User: How can a minibinder cover an exposed hydrophobic patch while accommodating the charged side chains around it? That is the problem posed by this DUF86 domain-containing protein from Actinomycetes.

Target: MSDASDAKARDAAERVVAVCDVLAQLAQTDLTSFVDDIRTQWAVEMGLIRIGEAVNRIPADVLQRFPDQPWPLMVAMRNFAAHQYDDLDPRRVWRTLTSDVPALRTYLVETVLPGLA

Starting binder: SEEDNEPILFPLMMEMPFERAMEIKKKEKEGKATEEEIKEKQDLLNTFIEVSKTPKSKRMKRVALEYIKLVKN

Backbone model:
Amino acid sequence: MSDASDAKARDAAERVVAVCDVLAQLAQTDLTSFVDDIRTQWAVEMGLIRIGEAVNRIPADVLQRFPDQPWPLMVAMRNFAAHQYDDLDPRRVWRTLTSDVPALRTYLVETVLPGLA
Amino acid sequence: SEEDNEPILFPLMMEMPFERAMEIKKKEKEGKATEEEIKEKQDLLNTFIEVSKTPKSKRMKRVALEYIKLVKN
Repeated sequence: MSDASDAKARDAAERVVAVCDVLAQLAQTDLTSFVDDIRTQWAVEMGLIRIGEAVNRIPADVLQRFPDQPWPLMVAMRNFAAHQYDDLDPRRVWRTLTSDVPALRTYLVETVLPGLA
Repeated sequence: SEEDNEPILFPLMMEMPFERAMEIKKKEKEGKATEEEIKEKQDLLNTFIEVSKTPKSKRMKRVALEYIKLVKN
């Protein structure tokens, strides 16, 4: 039923928003400090994994209604970040944290969540 | 010009997997890539192909197609 899929998607999207909010708190620093702060880097990378896990829980029939976003690549982040920890460039992680994560939150709050029953 | 007005939402979330795939490609050329890494690159490539089929974002499609081209050769 589409109502059941929308309820599941709402729960998952709200989890993504919550993770984005935690990541926003971790972004209250600068690039130079972030590059030297392995503990914050680990926390951010875990947050990106959790975003991928939550997006993976959104039913495919719901994601098809929002086809202009790279949902499969977000899901891939959960495995990519977890398994390739030593190879991640903290400068690229920082740009994801400070640009894409806020944009994802805005899209979920302003487009996806209002589009659910 | 319509394509230029389309926002690419989350372009850096596309960039990170792309850079990983290119890193593996470089390792392959050097004979240093593991079987697991070669499989990972193929999985990422298949994911870019999936993203390139988006009907709504011409710019995201174009970027994904560019990534596919660069990863392959």

Expert: The structures and binding effects are predictions, not measurements, and may be mistaken. The binder meets the target through its first two helices, adjoining loops and a little of helix 3. Each step modifies the template, the best design so far, which is replaced only when a variant ranks better.

User: What does p.Leu12Asp + p.Met13Pro do?

Expert: It ranks far worse. In helix 1, Leu12 touches target Arg95 and Thr96, Met13 touches target Met74 and Met77, and both backbones hydrogen-bond to target Asp100. The variant has no reliable placement. Proline lacks a backbone NH and may disrupt this arrangement.

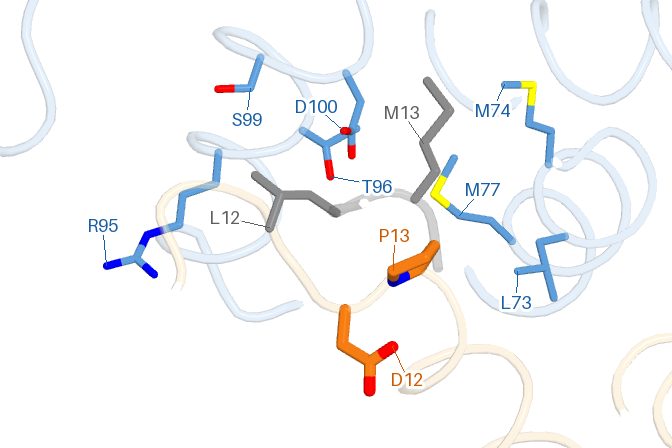
Binder p.Leu12Asp + p.Met13Pro, old side chains gray and new ones orange, with target Met77, Arg95 and Asp100 in blue. Each close-up shows one of several predicted models, with close polar atoms joined by dashes; a bond that most other predictions lack is treated as absent in the text.

User: And p.Met16Phe + p.Glu50Ile?

Expert: Predicted affinity decreases. Met16 in helix 1 lies against target Phe80 and Leu88, and Glu50 in helix 2 against target Pro72. The new contacts are uncertain, but a rigid ring may fit less easily than flexible methionine.

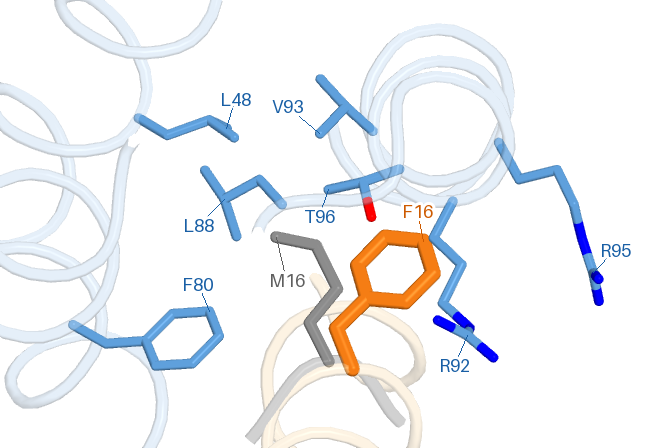
Binder p.Met16Phe, overlaid on the template's pose, near target Phe80 and Leu88.

User: What about p.Pro11Arg + p.Glu15Asp?

Expert: The calculation disfavors it. The original helix 1 residues only graze target Asp100 and Arg95, respectively, and the variant cannot be placed dependably, so contacts leave this unexplained.

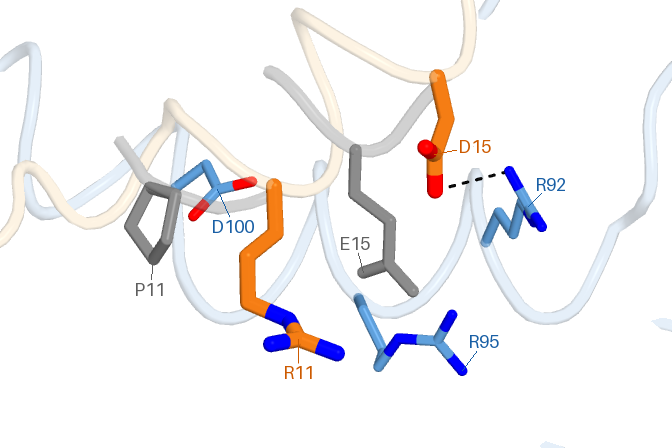
Binder p.Pro11Arg + p.Glu15Asp with target Arg92, Arg95 and Asp100.

User: How does p.Leu12Arg + p.Lys56Tyr fare?

Expert: It comes out behind in the prediction, with no clear binding geometry. Arginine might be repelled by target Arg95, while tyrosine removes a positive charge from the binder loop beside target Pro67 and Asp68.

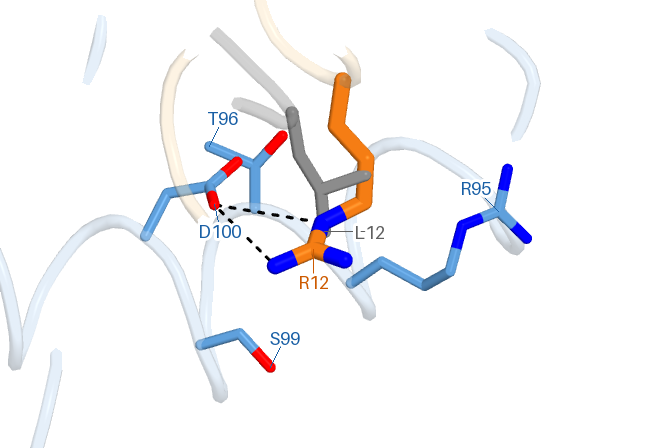
Binder p.Leu12Arg with target Arg95, Thr96 and Asp100.

User: And p.Leu9Gln + p.Phe10Ile?

Expert: The modelled interaction gets weaker. In the loop before helix 1, Leu9 touches target Gln69 and Tyr107, and Phe10 nestles among target Pro70, Met74 and Leu104. The new arrangement is unresolved, though reduced hydrophobic coverage is a plausible cost.

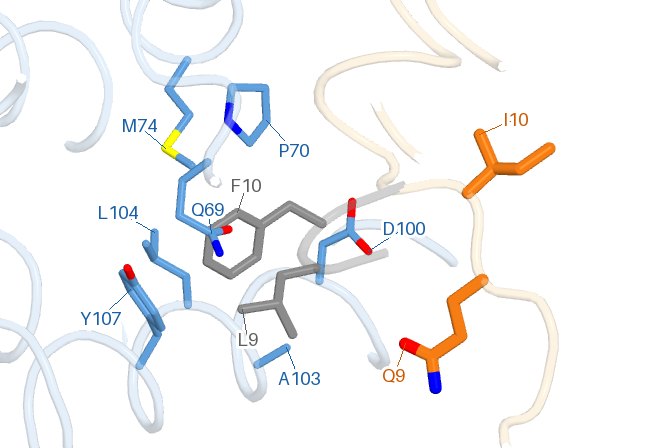
Binder p.Leu9Gln + p.Phe10Ile, overlaid on the template's pose, near target Met74, Leu104 and Tyr107.

User: What happens with p.Phe10Trp + p.Met60Pro?

Expert: It ranks about the same, so the template stays. Trp10 merely brushes target Asp100, and position 60 in helix 3 loses its hold on target Asp68, Gln69 and Pro70. The binder shifts, perhaps compensating as its Ile8 reaches target Gln69 and Asp100 and its Leu9 reaches target Met77.

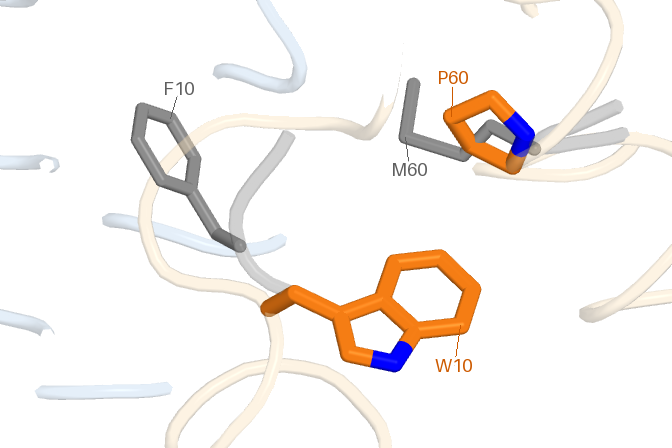
Binder p.Phe10Trp + p.Met60Pro, with the old binder overlaid on the new pose.

User: And p.Pro11Asn + p.Lys56Met?

Expert: This pair ranks worse. Binder Pro11 hardly meets the target but may shape the start of helix 1, and Lys56 offers a positive charge beside target Asp68. Without a trustworthy model of the variant, either loss could be responsible.

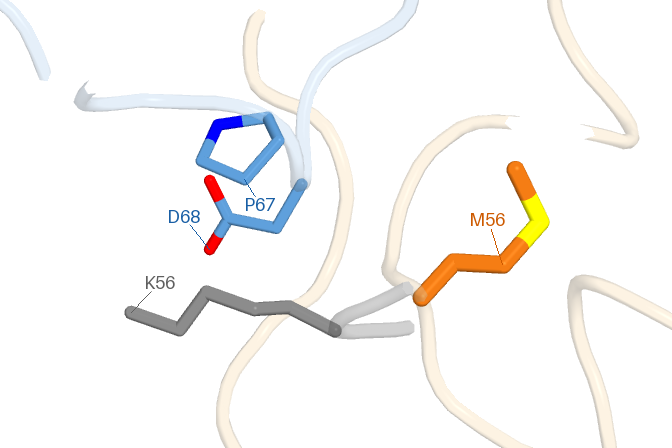
Binder p.Lys56Met, overlaid on the template's pose, near target Pro67 and Asp68.

User: What about p.Met14Gln + p.Phe48Val?

Expert: Predicted affinity decreases. Met14 and Phe48 converge on target Leu73 from helices 1 and 2. The new contacts are unclear, but a polar glutamine and a smaller valine would probably cover that leucine less well.

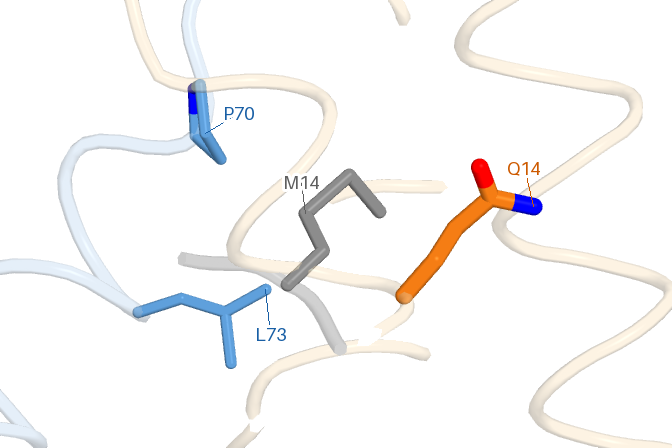
Binder p.Met14Gln, overlaid on the template's pose, near target Pro70 and Leu73.

User: How does p.Leu9Tyr + p.Leu12Asp fare?

Expert: It is favored by the calculation and becomes the template. Where leucine offered a nonpolar side chain, Asp12 forms salt bridges with target Arg92 and Arg95, despite the like charge of target Asp100 nearby. Tyr9 only skims target Gln69, so charge pairing is the likelier explanation, though it is not isolated. This also casts suspicion on Pro13 in the first step.

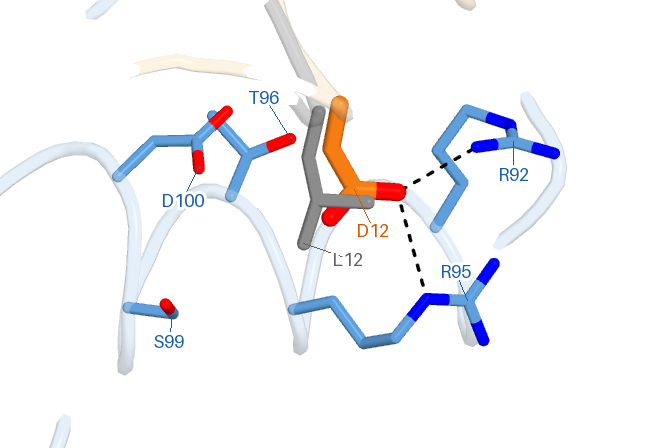
Binder p.Leu12Asp with target Arg92, Arg95 and Asp100.

User: And p.Met13Pro + p.Glu50Lys?

Expert: The modelled interaction gets much weaker. The template's Met13 rests against target Met77, Val101 and Leu104, and its Glu50 against target Pro72. Again a Pro13 variant has no dependable placement, suggesting that methionine's bulk or its backbone bond to target Asp100 matters, although Lys50 may contribute.

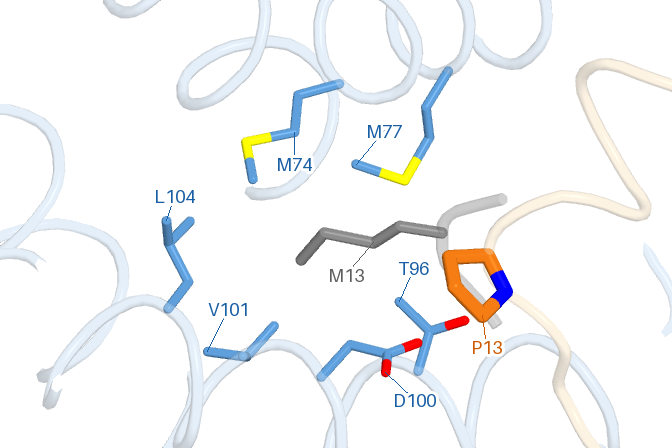
Binder p.Met13Pro with target Met77, Asp100, Val101 and Leu104.

User: What does p.Pro17Leu + p.Val51Leu do?

Expert: It ranks far better and is carried forward. In helix 1, Pro17 touches only target Leu73, whereas Leu17 also reaches Ala76 and Phe80. In helix 2, Leu51 adds target Pro70 to valine's contacts with Pro72 and Leu73. The binder shifts, bringing its Phe10 onto target Leu73 and Met77. Longer aliphatic side chains probably fill the patch better, and removing proline may steady the helix.

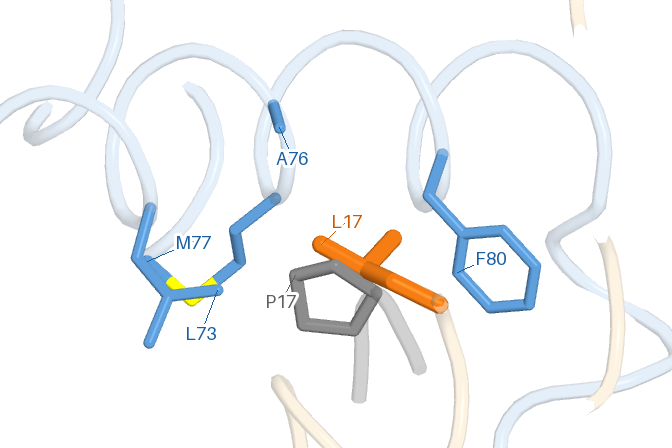
Binder p.Pro17Leu with target Leu73, Ala76 and Phe80.

User: What about p.Met14Phe + p.Glu40Gln?

Expert: Predicted affinity increases, and both substitutions join the template. Phe14 keeps methionine's contact with target Leu73. In helix 2, Gln40 hydrogen-bonds to target Gln84, which glutamate scarcely reaches. Binder Tyr9 also gains a hydrogen bond to the backbone of target Asp68. Either substitution could account for the gain.

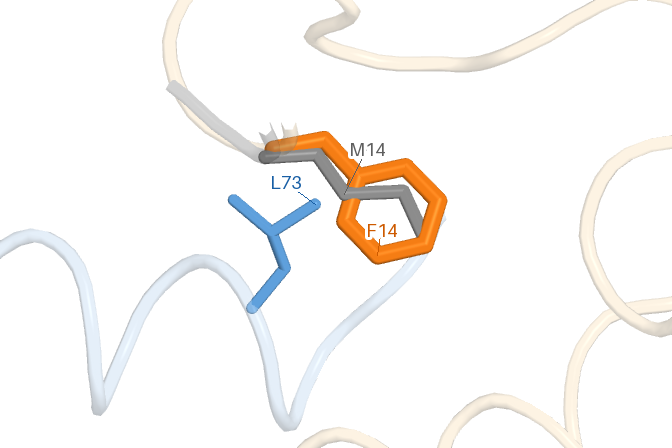
Binder p.Met14Phe with target Leu73.

User: And p.Pro11Tyr + p.Leu51Phe?

Expert: It comes out far behind in the prediction. Tyr11 remains peripheral, like proline, while Phe51 keeps target Pro70 and Leu73 but loses Pro72. Binder Tyr9 also loses its bond to target Asp68. The ring at 51 may fit poorly, or replacing Pro11 may unsettle the neighboring loop.

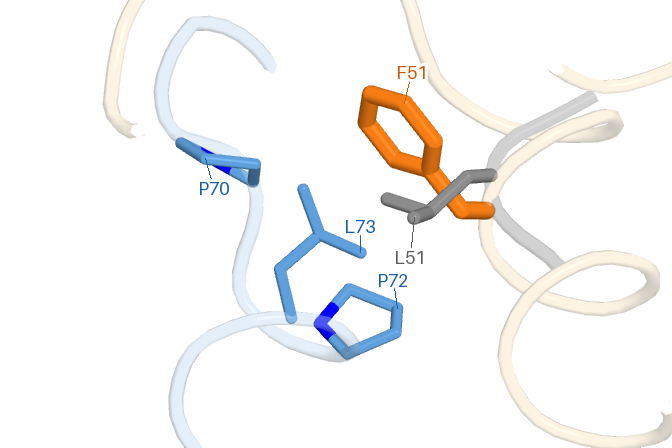
Binder p.Leu51Phe with target Pro70, Pro72 and Leu73.

User: How does p.Phe10Val + p.Glu50Phe fare?

Expert: The calculation strongly disfavors it. Binder Phe10 spans target Pro70, Leu73, Met74, Met77 and Leu104, which valine is probably too small to do. The variant's position is uncertain, and the new ring at 50, where glutamate meets target Pro72, may share the blame.

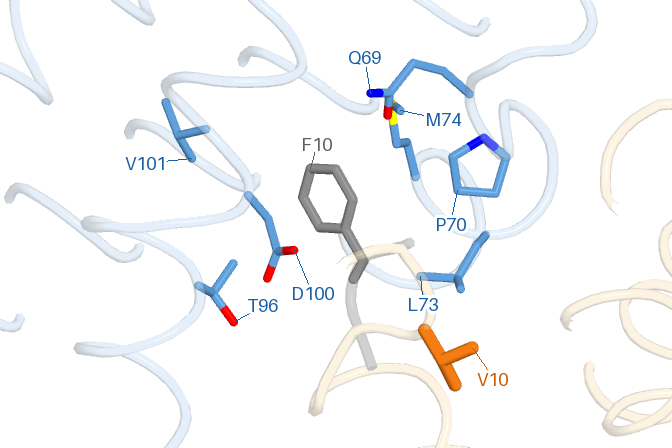
Binder p.Phe10Val, overlaid on the template's pose, near target Pro70, Leu73 and Met74.

User: What happens with p.Gln40Phe + p.Lys56Arg?

Expert: Predicted affinity is essentially unchanged, and the template stays. Phe40 trades the hydrogen bond to target Gln84 for contact with Asn79 and Phe80. Arg56 keeps the backbone bond to target Pro67 and adds a salt bridge to Asp68. Binder Phe10 and Met13 both lose target Leu73, perhaps offsetting those gains.

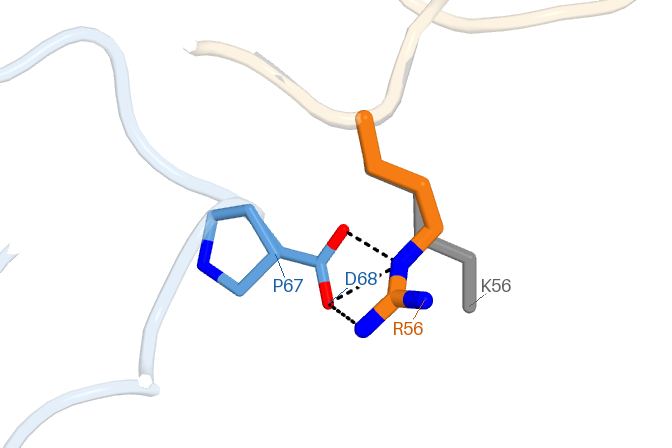
Binder p.Lys56Arg with target Pro67 and Asp68.

User: And p.Tyr9Trp + p.Pro11Gly?

Expert: It ranks worse. Trp9 reaches target Ala103, Leu104 and Tyr107, and hydrogen-bonds to the target backbone at Asp100 instead of Asp68. However, binder Asp12 loses its salt bridge to target Arg92, and binder Phe10 loses target Pro70. The larger ring may displace its neighbors, or glycine may loosen the helix start.

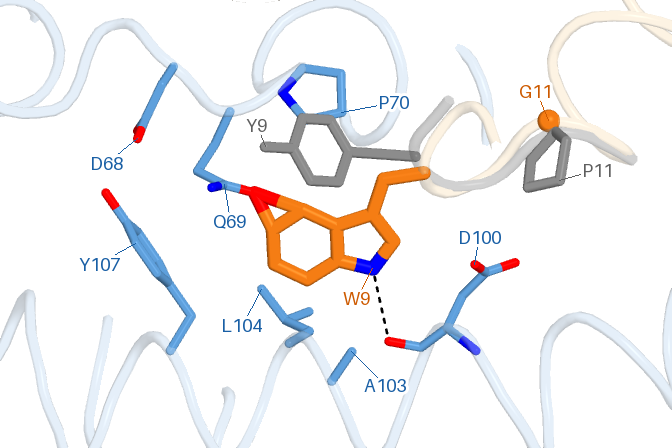
Binder p.Tyr9Trp + p.Pro11Gly with target Asp68, Asp100 and Tyr107.

User: Which design is best overall?

Expert: The template carrying p.Leu9Tyr + p.Leu12Asp + p.Met14Phe + p.Pro17Leu + p.Glu40Gln + p.Val51Leu. It ranks far better than the start, and its interface is predicted with confidence.

Final binder: SEEDNEPIYFPDMFEMLFERAMEIKKKEKEGKATEEEIKQKQDLLNTFIELSKTPKSKRMKRVALEYIKLVKN

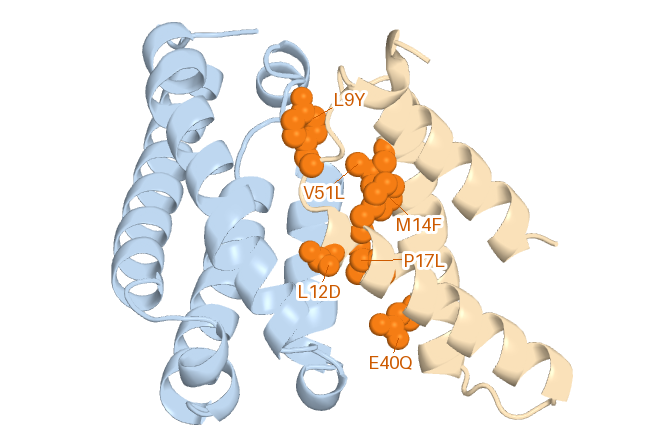
The final complex, target pale blue and binder pale orange, with side chains that differ from the start as orange spheres.

User: What does this target want from a binder?

Expert: The predictions favor a hydrophobic center over target Pro70, Leu73, Met77 and Phe80, supplied by binder phenylalanines at 10 and 14, methionines at 13 and 16, and leucines at 17 and 51. At the rim, they favor acidic binder residues (Asp12, Glu15, Glu19) facing the target's Arg92 and Arg95 patch, hydrogen-bonding side chains at 9 and 40, and lysine or arginine at 56. Phenylalanine at 40 is also tolerated alongside Arg56.

Because the substitutions come in pairs, individual warnings are tentative. The predictions argue against proline at 13, arginine at 12, smaller branched side chains at 10, phenylalanine at 51, and replacing Pro11 or Glu50.